Researcher: The target is the peptidase subunit of the ATP-dependent protease HslVU (ClpYQ) from Pseudomonadota.

Target sequence: MTVIAWDGRTLAADKRSINSGLARTVTKIYRVGDSVVAIAGNLDQGLLMVEWVRNGCNPETFPGSQRDKDDWATVVVADANGVRSYERTPYPIAVEDKFWAAGSGRDFALAAMHLGKSAIEAVQVACVFQSDCGNGCDSYEI

Starting minibinder: MFKEYLQTPEGRLARSRKTAGIIKLIAKADGKSLADPAYKAFLKRMVRKLGPRNYDLIAAALGLN

The two are predicted to dock like this:
């Protein structure tokens, strides 16, 4: 369970992963070349997709869900060319909104940004209220 | 066009009520009161950025009018 927030400048994510009721601190946001890449959903699948992005986003090598069609991830890529998400296909969905959020904590993060909070603050708000979000916040400025 | 539940009047009302509930939680966490006229004015300003349709529904749910 995850919160990702984008405020037009900063991409931020929480650091909580829950497996079988056990919470662990994990990294969900990575610098990949000149891009920043964040993962919501299945972390194992998301890490495959992060490597796919590192290797140039070739549609022919897209790592579709390997174990279960419900074990997919949303991967957000932000760089100088814009912000886009990849989900179940190798084709991106452009993020055109000024404020954008993903994951189980997204409604809290989105509301916080619409109230004038930064992406970092929006993640922190989501971590207060969403029990499966927490363990800190990582961020990168574009 | 309006085939998605979230685009129906019922869906927009439900979404606006959920948004208002989240704003109340954030206000409480920030130590703010919806009875405070200065904070009401701040909320009106911020919610208005969501457009006239969303403003009317969210403001009504927050008691800003």
């Amino acid at each position: 369970m995850t919160v990702i927030a984008w405020d037009g400048r900063t991409l931020a994510a929480d650091k909580r992963s829950i497996n079988s009721g056990l919470a662990r601190t994990v990294t969900k946001i990575y610098r990949v070349g000149d891009s920043v890449v964040a993962i919501a959903g299945n972390l194992d699948q998301g890490l495959l997709m992060v490597e796919w992005v590192r290797n140039g986003c070739n549609p022919e090598t897209f790592p579709g869900s390997q174990r279960d069609k419900d074990d997919w991830a949303t991967v957000v890529v932000a760089d100088a060319n814009g912000v886009r998400s990849y989900e179940r296909t190798p084709y991106p969905i452009a993020v055109e909104d000024k404020f954008w959020a993903a994951g189980s904590g997204r409604d809290f993060a989105l509301a916080a940004m619409h109230l004038g909070k930064s992406a970092i603050e929006a993640v922190q708000v989501a971590c207060v209220f969403q029990s499966d979000c927490g363990n800190g916040c990582d961020s990168y400025e574009i | 066009m309006f085939k998605e539940y979230l685009q129906t009047p019922e869906g927009r009302l439900a979404r606006s009520r959920k948004t208002a509930g989240i704003i109340k939680l954030i206000a409480k966490a920030d130590g703010k009161s919806l009875a405070d006229p200065a904070y009401k004015a701040f909320l009106k300003r911020m919610v208005r950025k969501l457009g006239p349709r969303n403003y009317d529904l969210i403001a009504a749910a927050l008691g800003l009018n």

Modeller: All structures and outcomes here are computed predictions, with no binding measurements behind them.

Researcher: What does Leu50→Tyr do in the binder's third helix?

Modeller: It scores level with the start, which remains the working design. Leucine rests against the target's His114 and tyrosine does likewise, so the larger ring brings no apparent benefit.

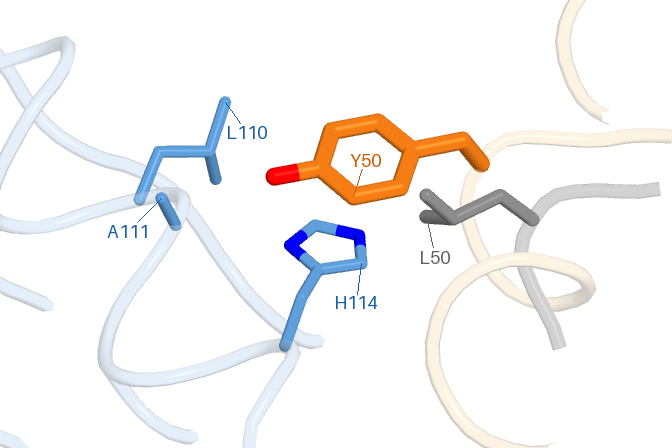
Leu50→Tyr beside Leu110, Ala111 and His114, with the old side chain gray, the new one orange and target residues blue. The close-ups each come from a single predicted structure, whose polar contacts are dashed; the description keeps to bonds found in a majority of the models.

Researcher: And Asp30→Met, in the second helix?

Modeller: Predicted affinity decreases. Asp30 forms a salt bridge with the target's Lys117, which neutral methionine cannot replace. That loss may explain why the variant has no reliable placement.

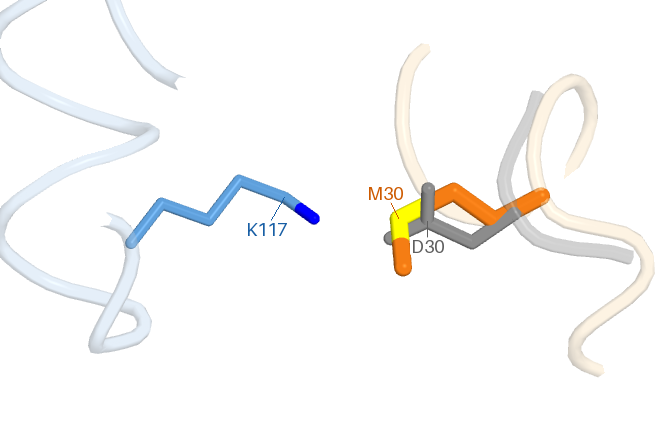
Asp30→Met, overlaid on the earlier pose, near target Lys117.

Researcher: How about Leu50→Phe?

Modeller: It is predicted to be tolerated, without a gain, so leucine stays. Phenylalanine keeps the contact with target His114, suggesting that several bulky side chains can serve here.

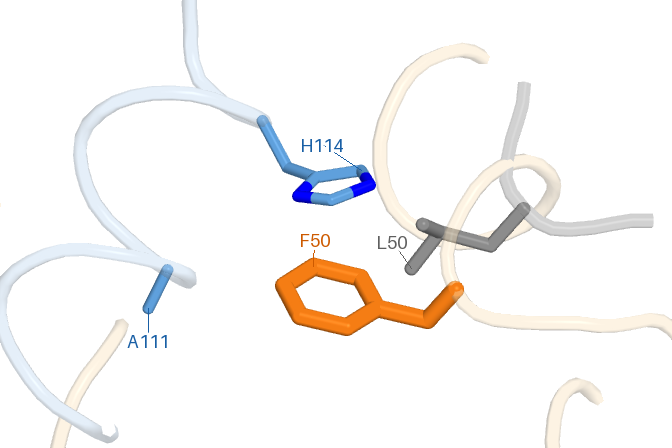
Leu50→Phe with target Ala111 and His114.

Researcher: What happens with Ile26→Leu, in the second helix?

Modeller: This variant scores below the working design. Ile26 nestles among the target's Ala111, Ala112, Leu115 and Val125, whereas leucine leaves the pose uncertain. Both are hydrophobic, so the patch probably cares where the side chain branches.

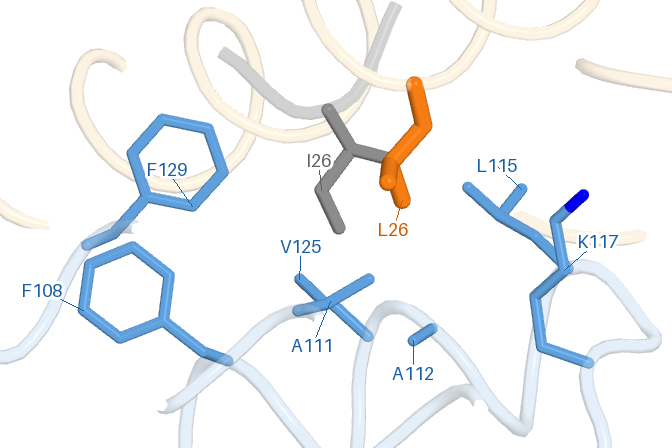
Ile26→Leu amid target residues including Ala111, Ala112, Leu115 and Val125.

Researcher: And the combination Arg17→Lys/Thr19→Ile/Phe42→Lys?

Modeller: It is predicted to be damaging, with no dependable pose. In the binder's second helix, Arg17 and Thr19 lack steady target contacts, while Phe42 in the third covers target Leu115. A charge beside that leucine is a plausible culprit, though the changes are not separated.

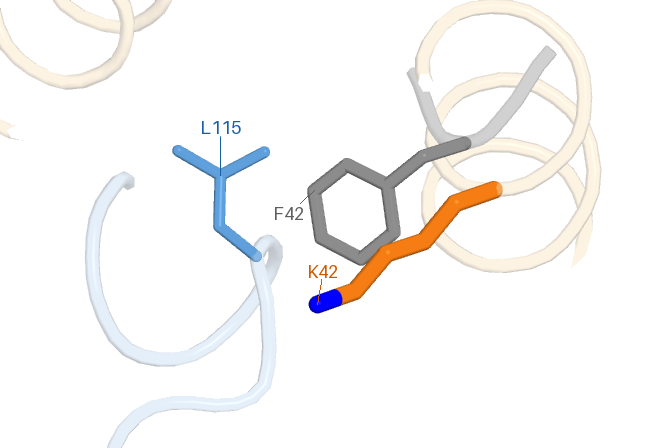
Phe42→Lys beside target Leu115.

Researcher: How does Ile22→Gln/Ala29→Ser/Met46→Glu fare?

Modeller: Predicted affinity falls. The binder's Ile22 lies against target Asp107, Phe108 and Ala111, its Ala29 grazes Phe129, and its Met46 meets Leu115. Making all three polar may spoil a largely hydrophobic face, but the new contacts cannot be assigned.

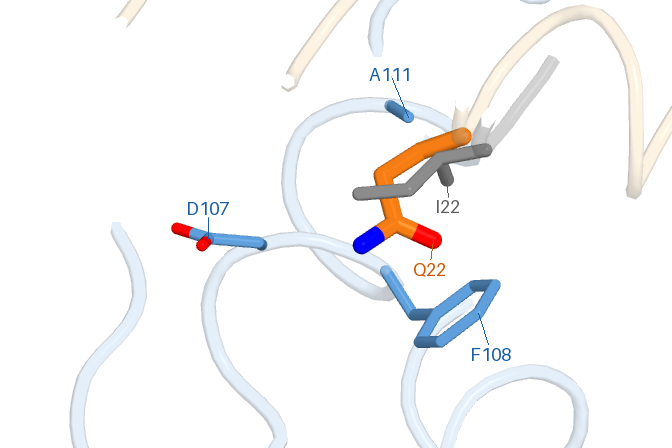
Ile22→Gln with target Asp107, Phe108 and Ala111.

Researcher: What about Phe42→Gln alone?

Modeller: It scores below the working design and cannot be placed with confidence. Glutamine is uncharged, so simply losing the ring against target Leu115 appears costly.

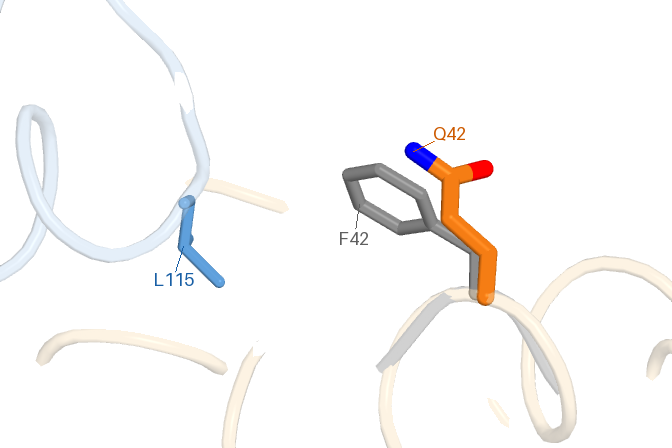
Phe42→Gln, superimposed on the earlier pose, by target Leu115.

Researcher: And Lys18→Ala/Leu25→Met/Ala38→Glu?

Modeller: That set is predicted to be damaging. The binder's Lys18 pairs with target Asp107, its Leu25 contacts Phe108 and Phe129, and its Ala38 has no steady partner. Alanine cannot keep the salt bridge, but with three changes and an uncertain pose, the cause stays open.

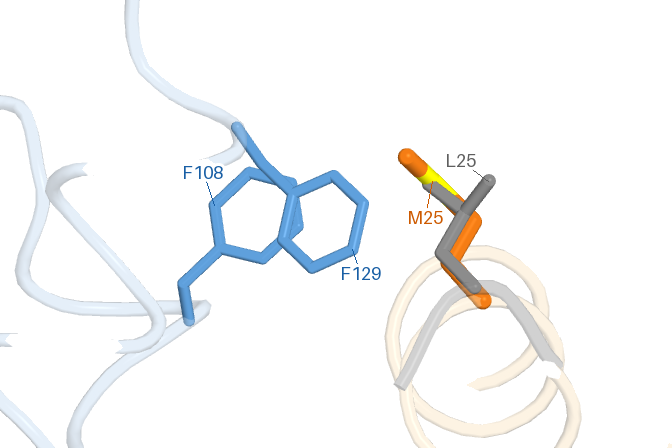
Leu25→Met near target Phe108 and Phe129.

Researcher: What comes of Ala29→Arg/Phe42→Arg/Met46→Trp?

Modeller: Predicted affinity decreases, and no clear arrangement emerges. The binder's Ala29 only brushes target Phe129, while its Phe42 and Met46 share Leu115. Added charge and bulk may fit poorly around that leucine.

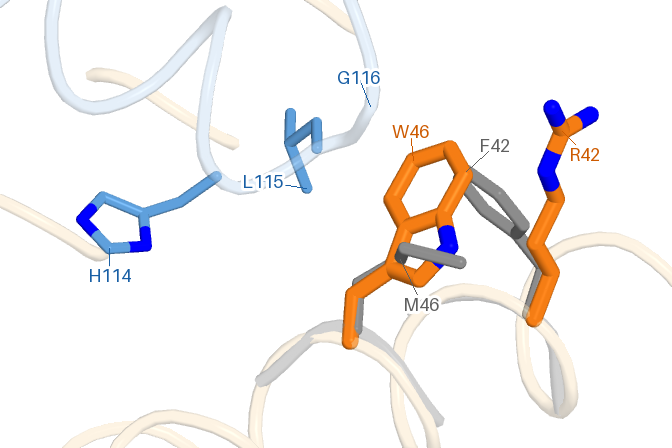
Phe42→Arg/Met46→Trp, overlaid on the earlier pose, with target His114, Leu115 and Gly116.

Researcher: How does Ile26→Met compare?

Modeller: It scores below the working design. Isoleucine's fit in the patch around target Ala112 and Val125 gives way to an unsettled pose. As with leucine, hydrophobicity seems insufficient without the compact, beta-branched shape.

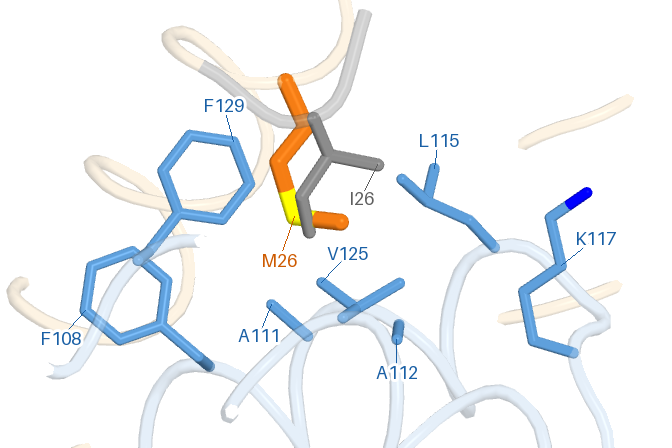
Ile26→Met among target residues including Ala111, Ala112, Leu115 and Val125.

Researcher: And Ile22→Met/Met46→Phe/Leu50→His?

Modeller: Together they are predicted to be damaging. The original residues line the target's helix from Asp107 to Leu115, and their replacements cannot be positioned reliably. Altered shapes may disturb that fit, though no single change can be blamed.

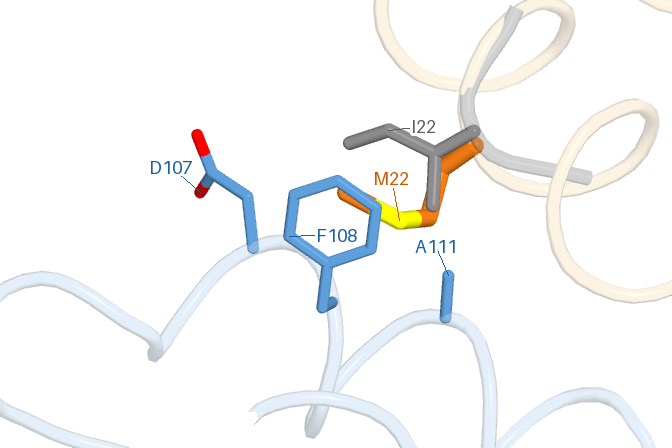
Ile22→Met, laid over the earlier pose, with target Asp107, Phe108 and Ala111.

Researcher: What about Ile23→Val/Leu25→Tyr/Met46→Arg?

Modeller: Predicted affinity drops, so the start is still the working design. The binder's Ile23 and Met46 touch target Leu115, and its Leu25 meets Phe108 and Phe129. The variant's pose is doubtful, perhaps because it trims one nonpolar contact and brings polar groups to two others.

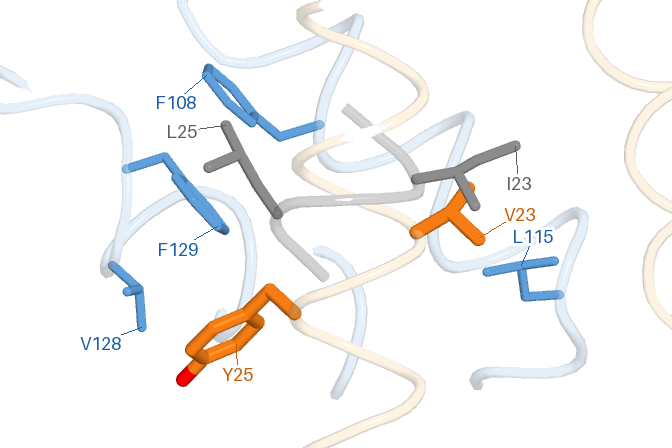
Ile23→Val/Leu25→Tyr with target Phe108, Leu115, Val128 and Phe129.

Researcher: And Lys3→Glu/Leu25→Met/Gly51→Trp?

Modeller: This variant scores far above the start and becomes the working design. Neither Lys3, in the binder's first helix, nor Gly51, in a loop, has a steady target contact beforehand. Now Glu3 forms a salt bridge with target Arg106, while Trp51 hydrogen-bonds to target Asp107 and lies against it and Ala111. Met25 keeps leucine's contact with target Phe129 but trades Phe108 for Val125.

The pose also shifts. The binder's Arg15 gains a hydrogen bond to the backbone of target Ser104 and settles against Asp107 and Phe108. Its Lys18 and Ile22 let go of Asp107, and its Ile26 leaves Ala111. Complementary charge and added burial plausibly help, but the credit belongs to the three changes together.

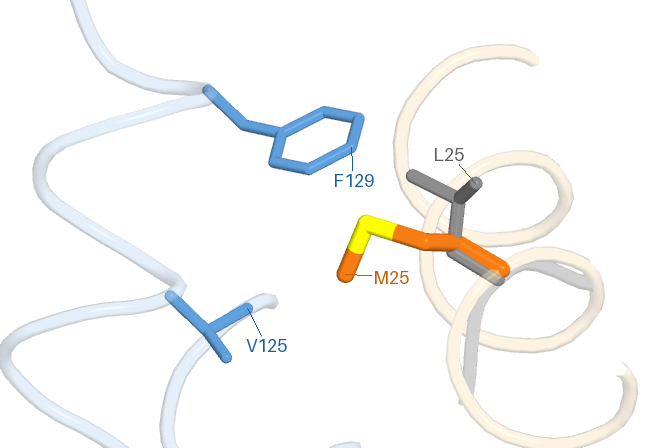
Leu25→Met with target Val125 and Phe129, the old binder overlaid on the new pose.

Researcher: From there, what does Lys18→Ile/Tyr39→Leu/Trp51→Phe do?

Modeller: Predicted affinity decreases sharply, with no trustworthy pose. In the working design, Lys18 leans on target Phe108 and hydrogen-bonds to the backbone of Phe129, while binder Tyr39 skims target Leu115. Isoleucine cannot make that bond, nor can phenylalanine make tryptophan's bond to target Asp107, so both losses may contribute.

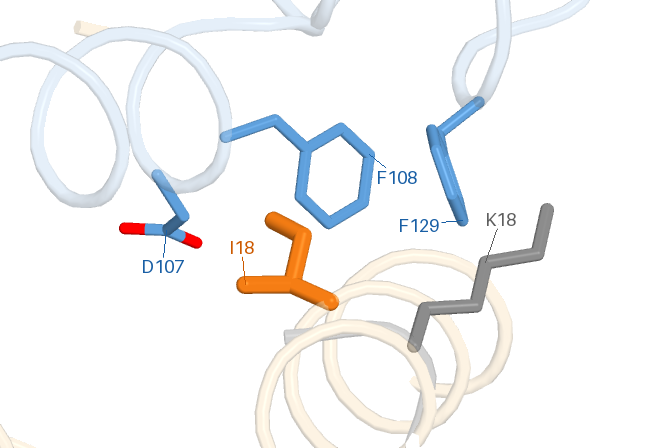
Lys18→Ile, overlaid on the earlier pose, with target Asp107, Phe108 and Phe129.

Researcher: How about Arg15→Gln/Ile23→Leu/Leu50→Phe?

Modeller: It scores far below the working design, and its placement is unresolved. Arg15's network includes a salt bridge to target Asp107 and hydrogen bonds to Ser104 and Gln130, which shorter, neutral glutamine is unlikely to sustain. The other changes could also matter, since the binder's Ile23 and Leu50 contact target Leu115 and His114, and Phe50 was tolerated before the pose shifted.

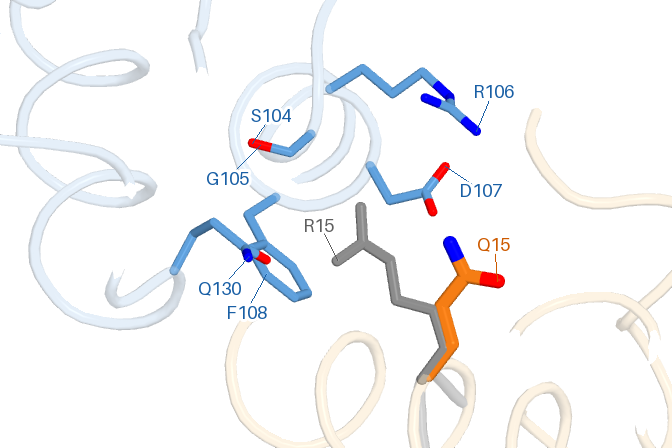
Arg15→Gln, laid over the earlier pose, with target Ser104 through Phe108 and Gln130.

Researcher: And Ile22→Val?

Modeller: It is predicted to be advantageous and joins the working design. Valine keeps isoleucine's contacts with target Phe108, Val125 and Phe129, while binder Ile26 gains one with target Lys117. A smaller beta-branched side chain may let the second helix seat more comfortably.

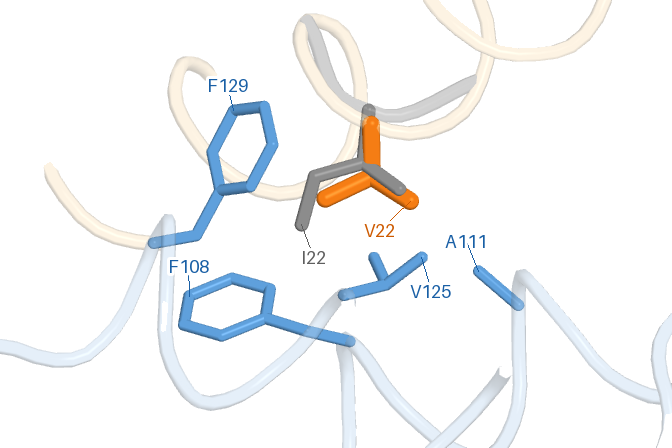
Ile22→Val with target Phe108, Ala111, Val125 and Phe129.

Researcher: What does Leu43→Ile do in the third helix?

Modeller: Predicted affinity is essentially unchanged, and leucine stays. Either residue only grazes target Leu115, so branching probably matters little here.

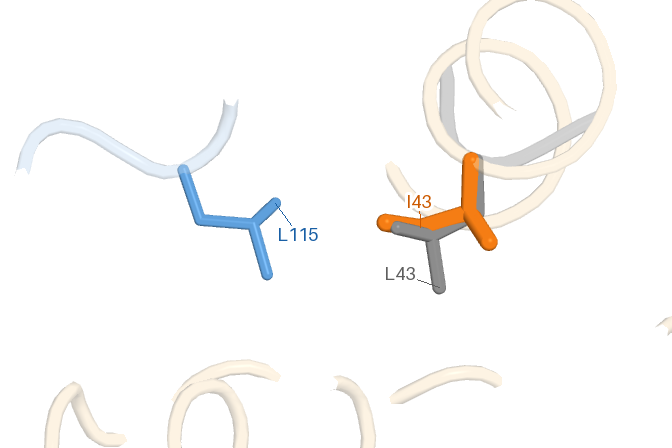
Leu43→Ile near target Leu115.

Researcher: What about Val22→Ile/Ile23→Asn/Leu50→Asn?

Modeller: It is predicted to be severely damaging, leaving no convincing pose. Besides undoing the valine beside target Phe108, it puts polar amides where the binder's Ile23 meets target Leu115 and its Leu50 meets Leu110 and His114. Losing that hydrophobic cover probably adds to the cost of the reversal.

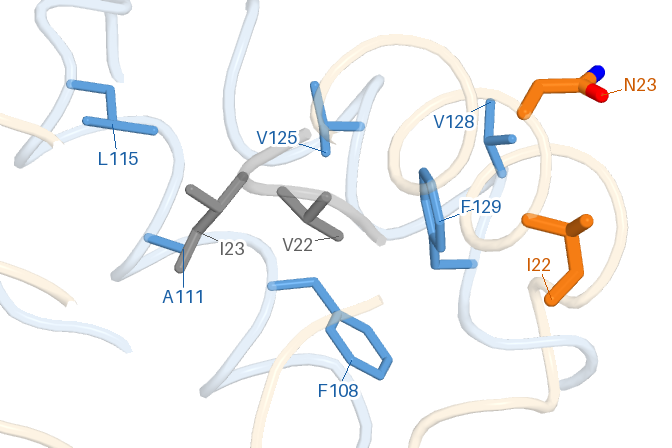
Val22→Ile/Ile23→Asn, overlaid on the earlier pose, with target residues including Phe108, Leu115, Val125 and Phe129.

Researcher: And Thr19→Ile?

Modeller: It scores about level with the working design, so threonine stays. Isoleucine turns a glancing touch on target Asp107 and Phe108 into fuller packing. The contacts do not explain why that brings no gain.

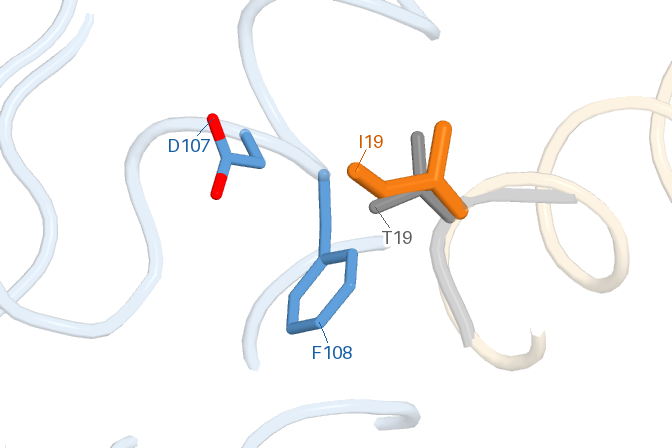
Thr19→Ile beside target Asp107 and Phe108.

Researcher: Which design ranks highest overall?

Modeller: The one carrying Lys3→Glu/Ile22→Val/Leu25→Met/Gly51→Trp, which scores far above the start and has a confidently predicted interface.

Final sequence: MFEEYLQTPEGRLARSRKTAGVIKMIAKADGKSLADPAYKAFLKRMVRKLWPRNYDLIAAALGLN

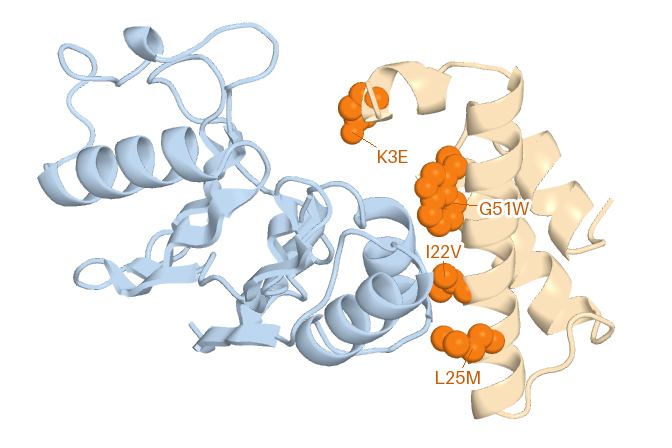
The final complex, with the target pale blue, the binder pale orange and side chains that differ from the start as orange spheres.

Researcher: What does this target want from a binder?

Modeller: The predictions favor a closely fitted hydrophobic center. The binder's second helix presents small, branched Val22 and flexible Met25 to target Val125 and Phe129. Its Ile23, Ile26, Phe42 and Met46 surround target Leu115, with single changes supporting isoleucine at 26 and the ring at 42. Binder position 50 covers target His114 and accepts leucine or an aromatic, at least in the starting pose.

Around that center, they favor matched polar partners: the binder's acidic Glu3 and Asp30 for target Arg106 and Lys117, its Arg15 and Trp51 for target Asp107, and its Lys18 for the backbone of target Phe129. Of these, only Asp30 is tested alone. They disfavor removing those partners, swapping Ile26 for leucine or methionine, and putting polar or charged side chains around target Leu115.